Interviewer: What surface of the target does the binder cover?

Designer: A mostly helical face of a tetratricopeptide TPR_1 repeat-containing protein from Cyclobacterium, where nonpolar side chains lie among charged ones. An 87-residue minibinder lays two helices across it. The structures and binding effects described here, however plausible, are computed rather than measured.

Interviewer: The target sequence is: MSAQGLISLENTWKTHTNAGNNQFRTGCFMKALLFYEKALEIAKLINQHKEKCTKVSIPYIQIFVISCNNMANTYEELCKPEKTEKLLKRVVYFLLTLSEQGLVSSEVLHNEMRLSMINFTDYVKRNGLNQEETERLLLNIKNEVKLGGNLN

The starting binder is: KLSEKELHKEREDLLDKAWDQFLRAYRKLEKKHDKLKKKAGDTDDSEEAEEVDEKYKAELLEMIDEKIEKMMKKVREIRREFRKKNK

Structure prediction before any mutation:
Amino acid sequence: MSAQGLISLENTWKTHTNAGNNQFRTGCFMKALLFYEKALEIAKLINQHKEKCTKVSIPYIQIFVISCNNMANTYEELCKPEKTEKLLKRVVYFLLTLSEQGLVSSEVLHNEMRLSMINFTDYVKRNGLNQEETERLLLNIKNEVKLGGNLN
Amino acid sequence: KLSEKELHKEREDLLDKAWDQFLRAYRKLEKKHDKLKKKAGDTDDSEEAEEVDEKYKAELLEMIDEKIEKMMKKVREIRREFRKKNK
């Protein structure tokens, strides 16, 4: 891949990301997801050329992280919690893979993972219940109904 | 000789285990924080409420940093083991 080819890919990524952002701002989340999916595919392609990206100052880490987070935010709006969580985990997996490749300093990767894990806790807090507490609450309600509480 | 597919699966299994452990630890921290915030609210003590929030933030960041360091060390260990087997 030439340097000009990578710059062209970065510009295409920006175009799809901006189109997705426009749809997201207007509440068109299914359309936003389609544009963000295109952006993520380009982010994957850019990340096949990490050393050359460094030489031409293409921020391949941020491009991948932003693409995943945009899709996660969109899935959250579509009430798809399993897909949201998968994308948030994917960011951490990507950063762990970079750490074993030795291309980026441990300090940079640690900071990116810290931000990604804080973003995950923000997601858990925004949704109000963890799965264990939700399951326990539902079991308690079921037991009260079976025992003929105030509903009988 | 180990395949890239086997390496990828081992790293995914590590990630799944790490997320389960982190989520369980976070649930405990969040429950502790909720209880202490309610206690501070019941006494209308704004200084206590601020102290509870600062301790929560410090404990969360420490938990995150410890998990990150453990995951990074384990991923490097897994790569080293696979390189040894493929020599």

Each trial is compared with the template, the best design so far. Before I order E12M, is it predicted to hurt binding?

Designer: No, it's essentially neutral. The binder's Glu12, on the first helix, rests against the target's Tyr93, and methionine does the same, suggesting that this contact needs no charge. The template stays.

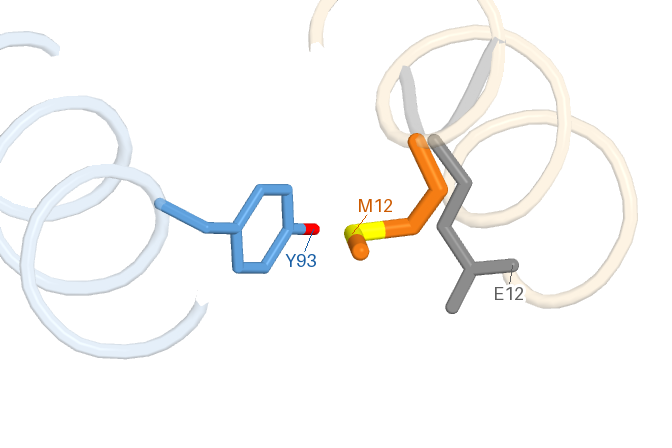
E12M beside the target's Tyr93, with the old side chain gray, the new one orange and target residues blue. In every panel, a dashed line is a polar contact in that particular model; the discussion ignores those that don't recur across predictions.

Interviewer: Is predicted binding lost with L15A and Y26H?

Designer: Yes, it declines, so neither is kept. The binder's Leu15 sits against the target's Tyr93, whereas alanine only grazes Tyr93 and Leu96. Histidine at binder position 26 keeps the target's Thr121 but loses Val124. Both mutations remove nonpolar surface, and either could be responsible.

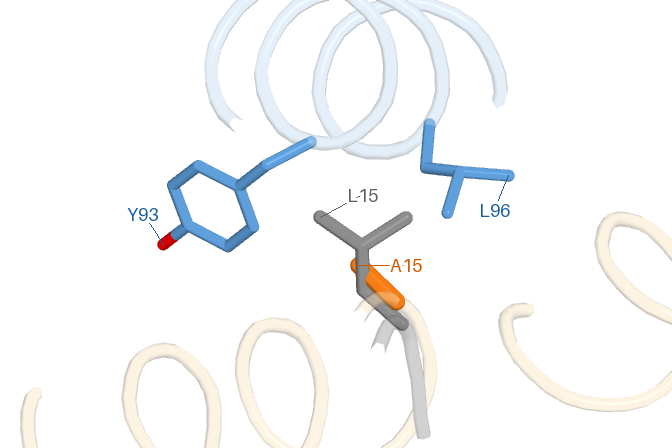
L15A with the target's Tyr93 and Leu96.

Interviewer: Does K1D weaken or strengthen the modelled association?

Designer: Neither, and the template stays. The binder's first residue lies in a loop and makes no lasting target contact as lysine or aspartate, which probably explains why reversing its charge matters little.

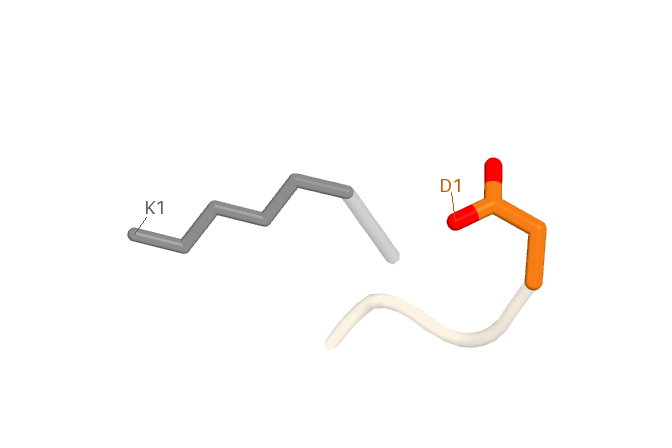
K1D, with no target residue close enough to be drawn.

Interviewer: Good or bad for predicted binding: D65L with K67L?

Designer: Very bad, and both are dropped. On the binder's second helix, Asp65 hydrogen-bonds to the target's His110 and forms a salt bridge with its Arg114, while Lys67 lies against the target's Met117. The variant cannot be placed reliably, so its contacts are unknown. Leucine can make neither of aspartate's polar interactions, a plausible cause, but the mutations aren't separated.

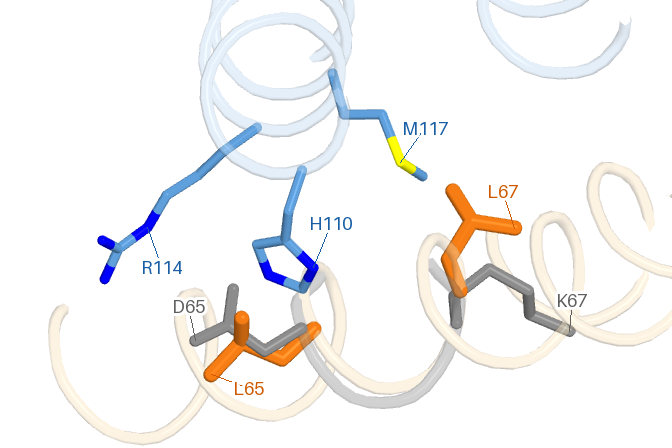
D65L and K67L laid onto the template's pose, with the target's His110, Arg114 and Met117.

Interviewer: Before S3G with W19M goes on the order sheet, should I expect it to hurt binding?

Designer: No, it's predicted to help, and this becomes the template. Binder position 3 has no lasting target contact either way. The binder's Trp19 meets the target's Lys89, Val92 and Phe120; methionine trades Val92 for Tyr93 and Met117. The binder's Leu15 and Asp16 also gain hydrogen bonds to that tyrosine. A flexible nonpolar chain may let the helix settle better than a rigid ring does, though S3G could contribute.

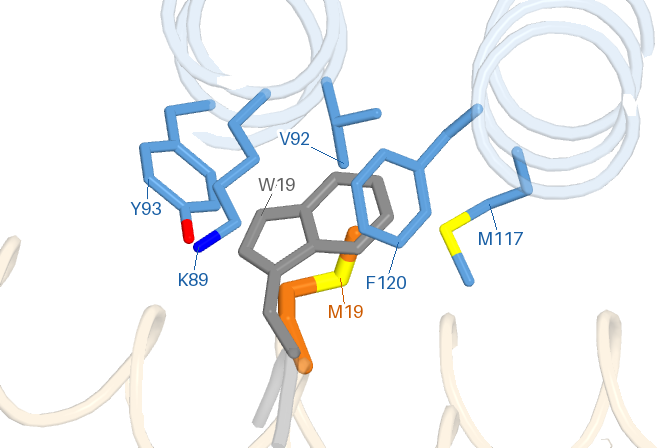
W19M among the target's Lys89, Val92, Tyr93, Met117 and Phe120.

Interviewer: Does M71Y cost any predicted binding?

Designer: Yes, a great deal, so methionine stays. The binder's Met71 spans the target's Leu96 and Met117, while tyrosine keeps only Leu96. The backbone hydrogen bonds to the target's Tyr93 disappear too. A stiff ring with a polar tip seems to fit this greasy spot poorly.

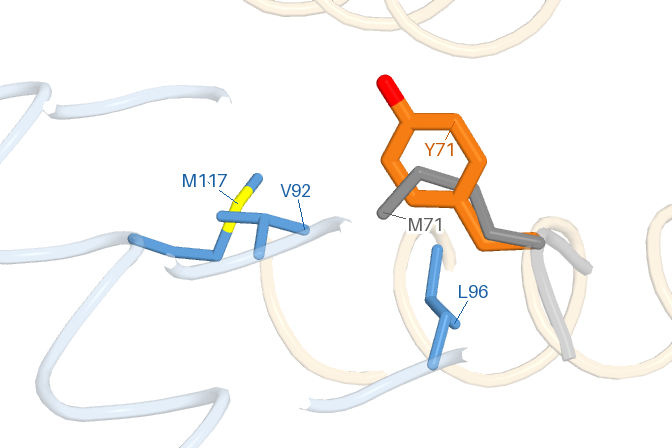
M71Y with the target's Val92, Leu96 and Met117.

Interviewer: Is the computed association weaker or stronger with M72K?

Designer: About the same, so it isn't adopted. The binder's Met72 touches the target's Leu96 and Ser99, and lysine leans on its Met113 instead. Lysine's long hydrocarbon stem may stand in for methionine.

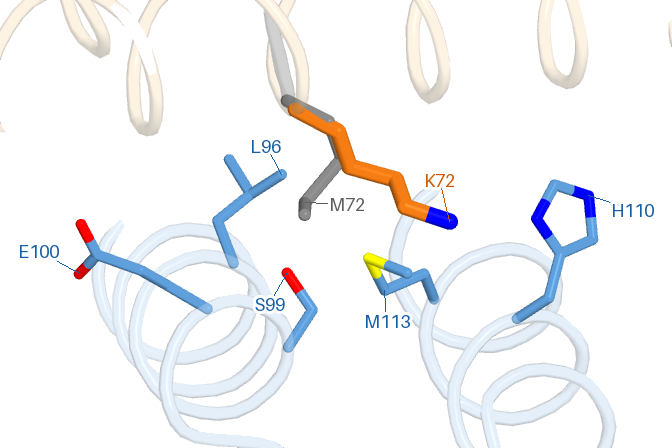
M72K near the target's Leu96, Ser99 and Met113.

Interviewer: M19F with I68R: good or bad in the predictions?

Designer: Bad by a wide margin, and neither is kept. Phenylalanine at binder position 19 gains the target's Val92 but loses Tyr93 and Met117, returning to tryptophan's pattern. The binder's Ile68 nestles among the target's Met113, Arg114 and Met117; arginine keeps only Met113 of these and hydrogen-bonds to His110. Both mutations give up the target's Met117, which may matter, but their shares are unknown.

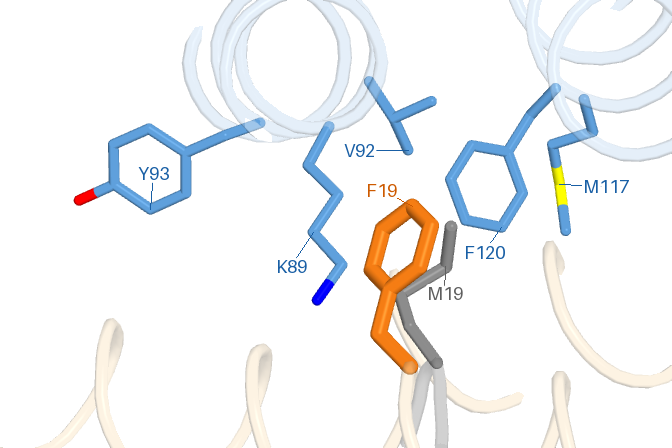
M19F with the target's Lys89, Val92, Tyr93, Met117 and Phe120.

Interviewer: If I order D65E with M72Y, is binding expected to suffer?

Designer: Yes, it is, so the template stands. Glutamate at binder position 65 preserves the bonds to the target's His110 and Arg114, and tyrosine at 72 still meets the target's Leu96 and Ser99. Some contacts with the target's Tyr93 go, but they also go with the neutral M72K, so the contacts don't explain the decline.

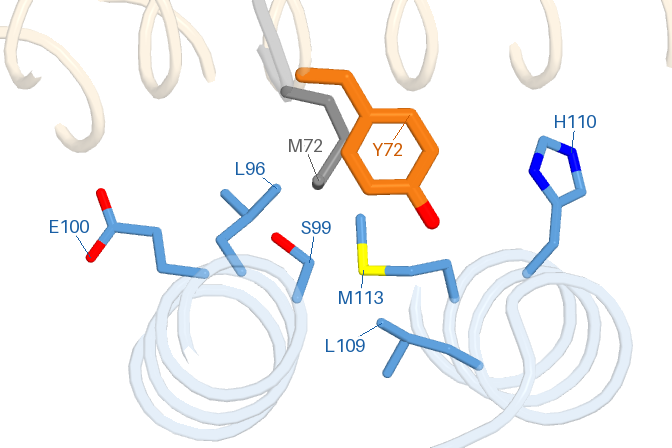
M72Y near the target's Leu96, Ser99 and Met113.

Interviewer: Is modelled binding lost with Y26Q and D53F?

Designer: Yes, it falls steeply, and both are discarded. Glutamine at binder position 26 touches the target's Thr121, as tyrosine does. The binder's Asp53 has no regular partner on the target, while phenylalanine reaches its Arg136 and Leu137. Added contact evidently guarantees nothing, and this pair alone can't show which mutation does the harm.

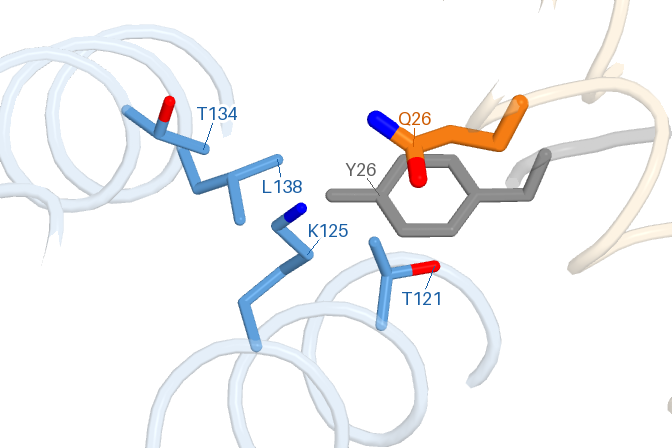
Y26Q with the target's Thr121, Lys125, Thr134 and Leu138.

Interviewer: Do E30T and K57R together weaken or strengthen the predicted association?

Designer: They do neither, and aren't carried forward. The binder's Glu30 forms a salt bridge with the target's Lys125, which threonine gives up. Neither lysine nor arginine at binder position 57 consistently meets the target. That bridge looks dispensable, perhaps because water competes for such charges.

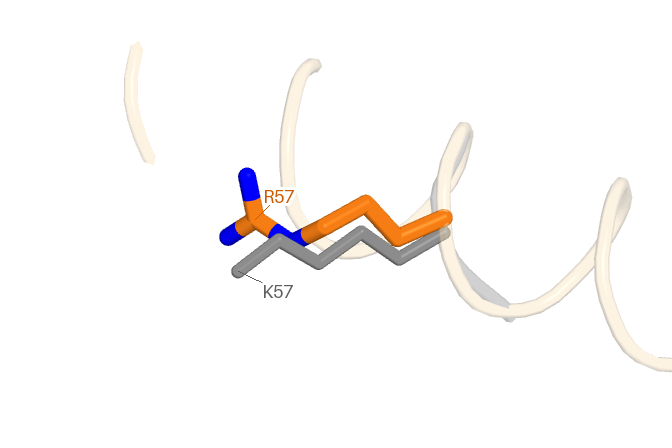
K57R, with no target residue near enough to be drawn.

Interviewer: Good or bad for computed binding: K57V with V75L?

Designer: Bad, so the template holds. Binder position 57 still has no lasting contact. The binder's Val75 touches the target's Glu100, and leucine adds Leu96. Meanwhile the binder's Leu15 loses that same Leu96, and its Ile64 loses the target's Ile118. The larger side chain may disturb the packing, although K57V can't be excluded.

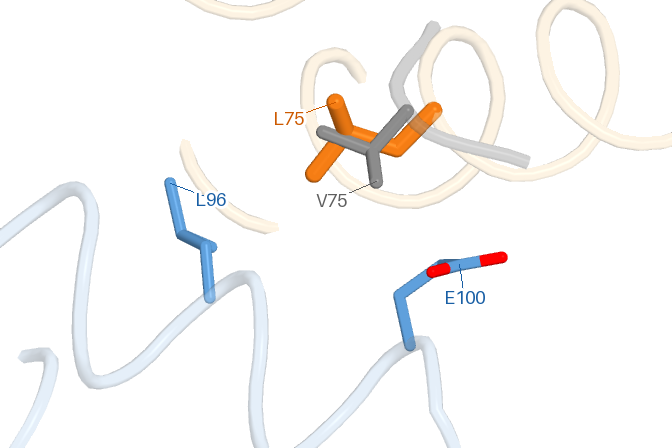
V75L with the target's Leu96 and Glu100.

Interviewer: Before I add D53W to the order, does it hurt predicted binding?

Designer: Yes, severely, so aspartate stays. Neither side chain at binder position 53 holds a target contact, so direct contacts offer no explanation, though backbone hydrogen bonds to the target's Tyr93 are lost elsewhere. Both variants with an aromatic residue here fare very poorly, suggesting that bulk or loss of the charge is unwelcome.

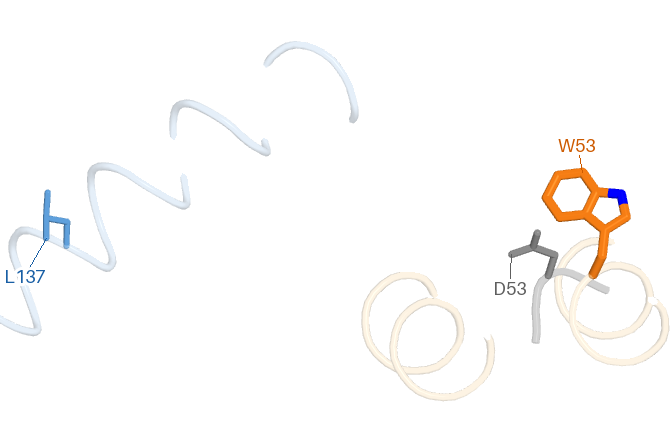
D53W with the target's Leu137.

Interviewer: Is any binding expected to be lost with Y56F?

Designer: Yes, it declines, and tyrosine is retained. The mutation removes only the hydroxyl of the binder's Tyr56, and neither ring consistently touches the target. The distant binder residue Glu12 loses the target's Tyr93, but the cause remains unclear.

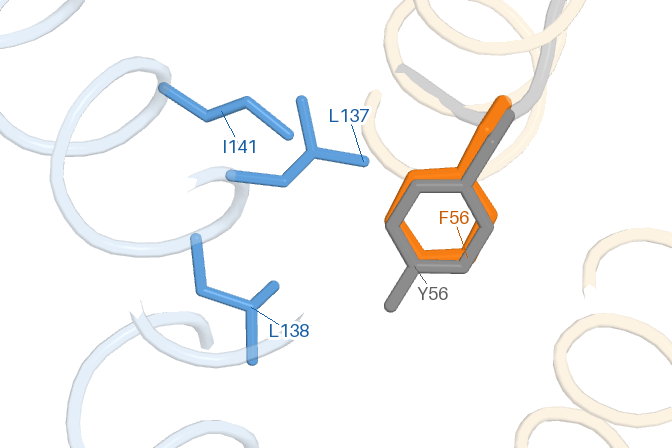
Y56F with the target's Leu137, Leu138 and Ile141.

Interviewer: Does L23A weaken or strengthen the modelled association?

Designer: It strengthens it, and becomes the template. The binder's Leu23 contacts the target's Phe120 and Val124, while alanine keeps only Phe120. The binder's Met19 exchanges the target's Tyr93 for Val92, and the binder's Arg11 gains a salt bridge to the target's Glu100. A small, helix-favoring residue may let the surfaces fit together more comfortably.

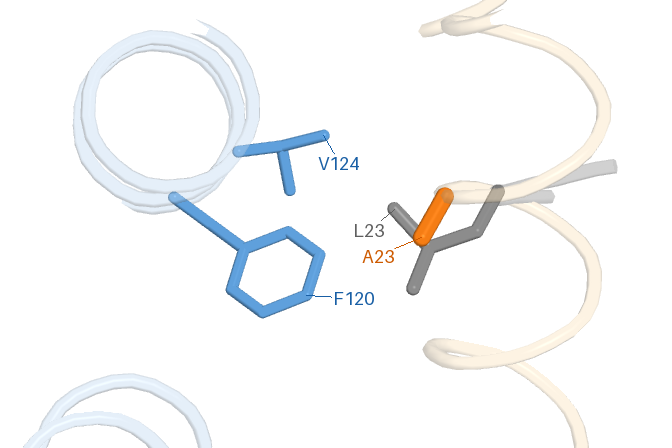
L23A with the target's Phe120 and Val124.

Interviewer: Good or bad for predicted binding: M19K with D65E?

Designer: Very bad, and neither is kept. In the template, Met19 lies among the target's Lys89, Val92, Met117 and Phe120, and the binder's Asp65 pairs with the target's His110 and Arg114. No dependable arrangement emerges for the variant. Lysine would bring charge into a largely nonpolar patch beside another lysine, a likely problem, but D65E also appears in an earlier unfavorable pair.

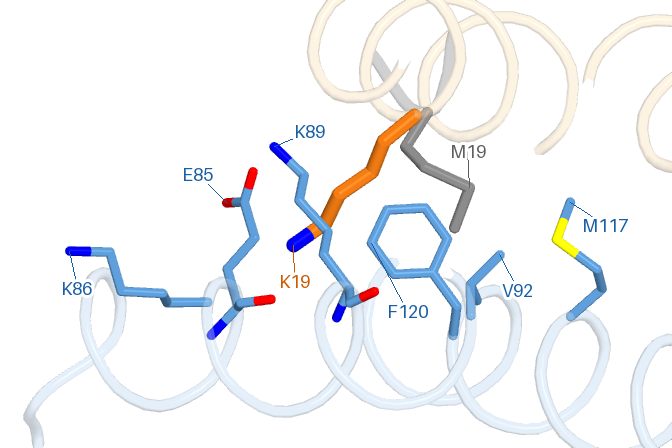
M19K laid onto the template's pose, near the target's Lys89, Val92, Met117 and Phe120.

Interviewer: Which design comes out best overall?

Designer: The one carrying S3G, W19M and L23A, with a confidently modelled interface and better predicted binding than the start. Its sequence is: KLGEKELHKEREDLLDKAMDQFARAYRKLEKKHDKLKKKAGDTDDSEEAEEVDEKYKAELLEMIDEKIEKMMKKVREIRREFRKKNK

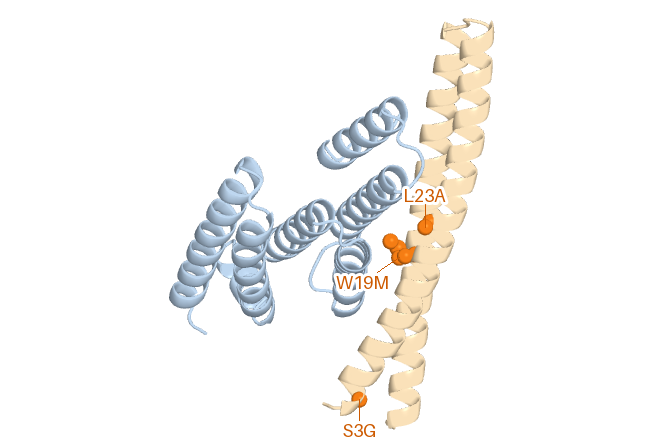
The final complex, target pale blue and binder pale orange, with the side chains that differ from the start as orange spheres.

Interviewer: So what does this target want from a binder?

Designer: The predictions favor a nonpolar core without excess bulk. The binder's Leu15, Met19, Phe22, Ile64, Ile68 and Met71 cover the target's Tyr93, Leu96, Met117 and Phe120, with flexible methionine preferred at binder positions 19 and 71 and small alanine at 23. Around that core, the binder's Asp65 pairs with the target's His110 and Arg114, and the binder's Arg11 and Arg79 with the target's Glu100. The predictions also favor keeping the binder's Asp53 and Tyr56, both of which meet the target's Leu137 in the final complex.

They argue against tyrosine at binder position 71, tryptophan at 53 and phenylalanine at 56. Less certainly, since the evidence comes from paired mutations, they discourage shrinking 15 or 26, enlarging 75, replacing the aspartate at 65, or putting positive charge at 19 or 68.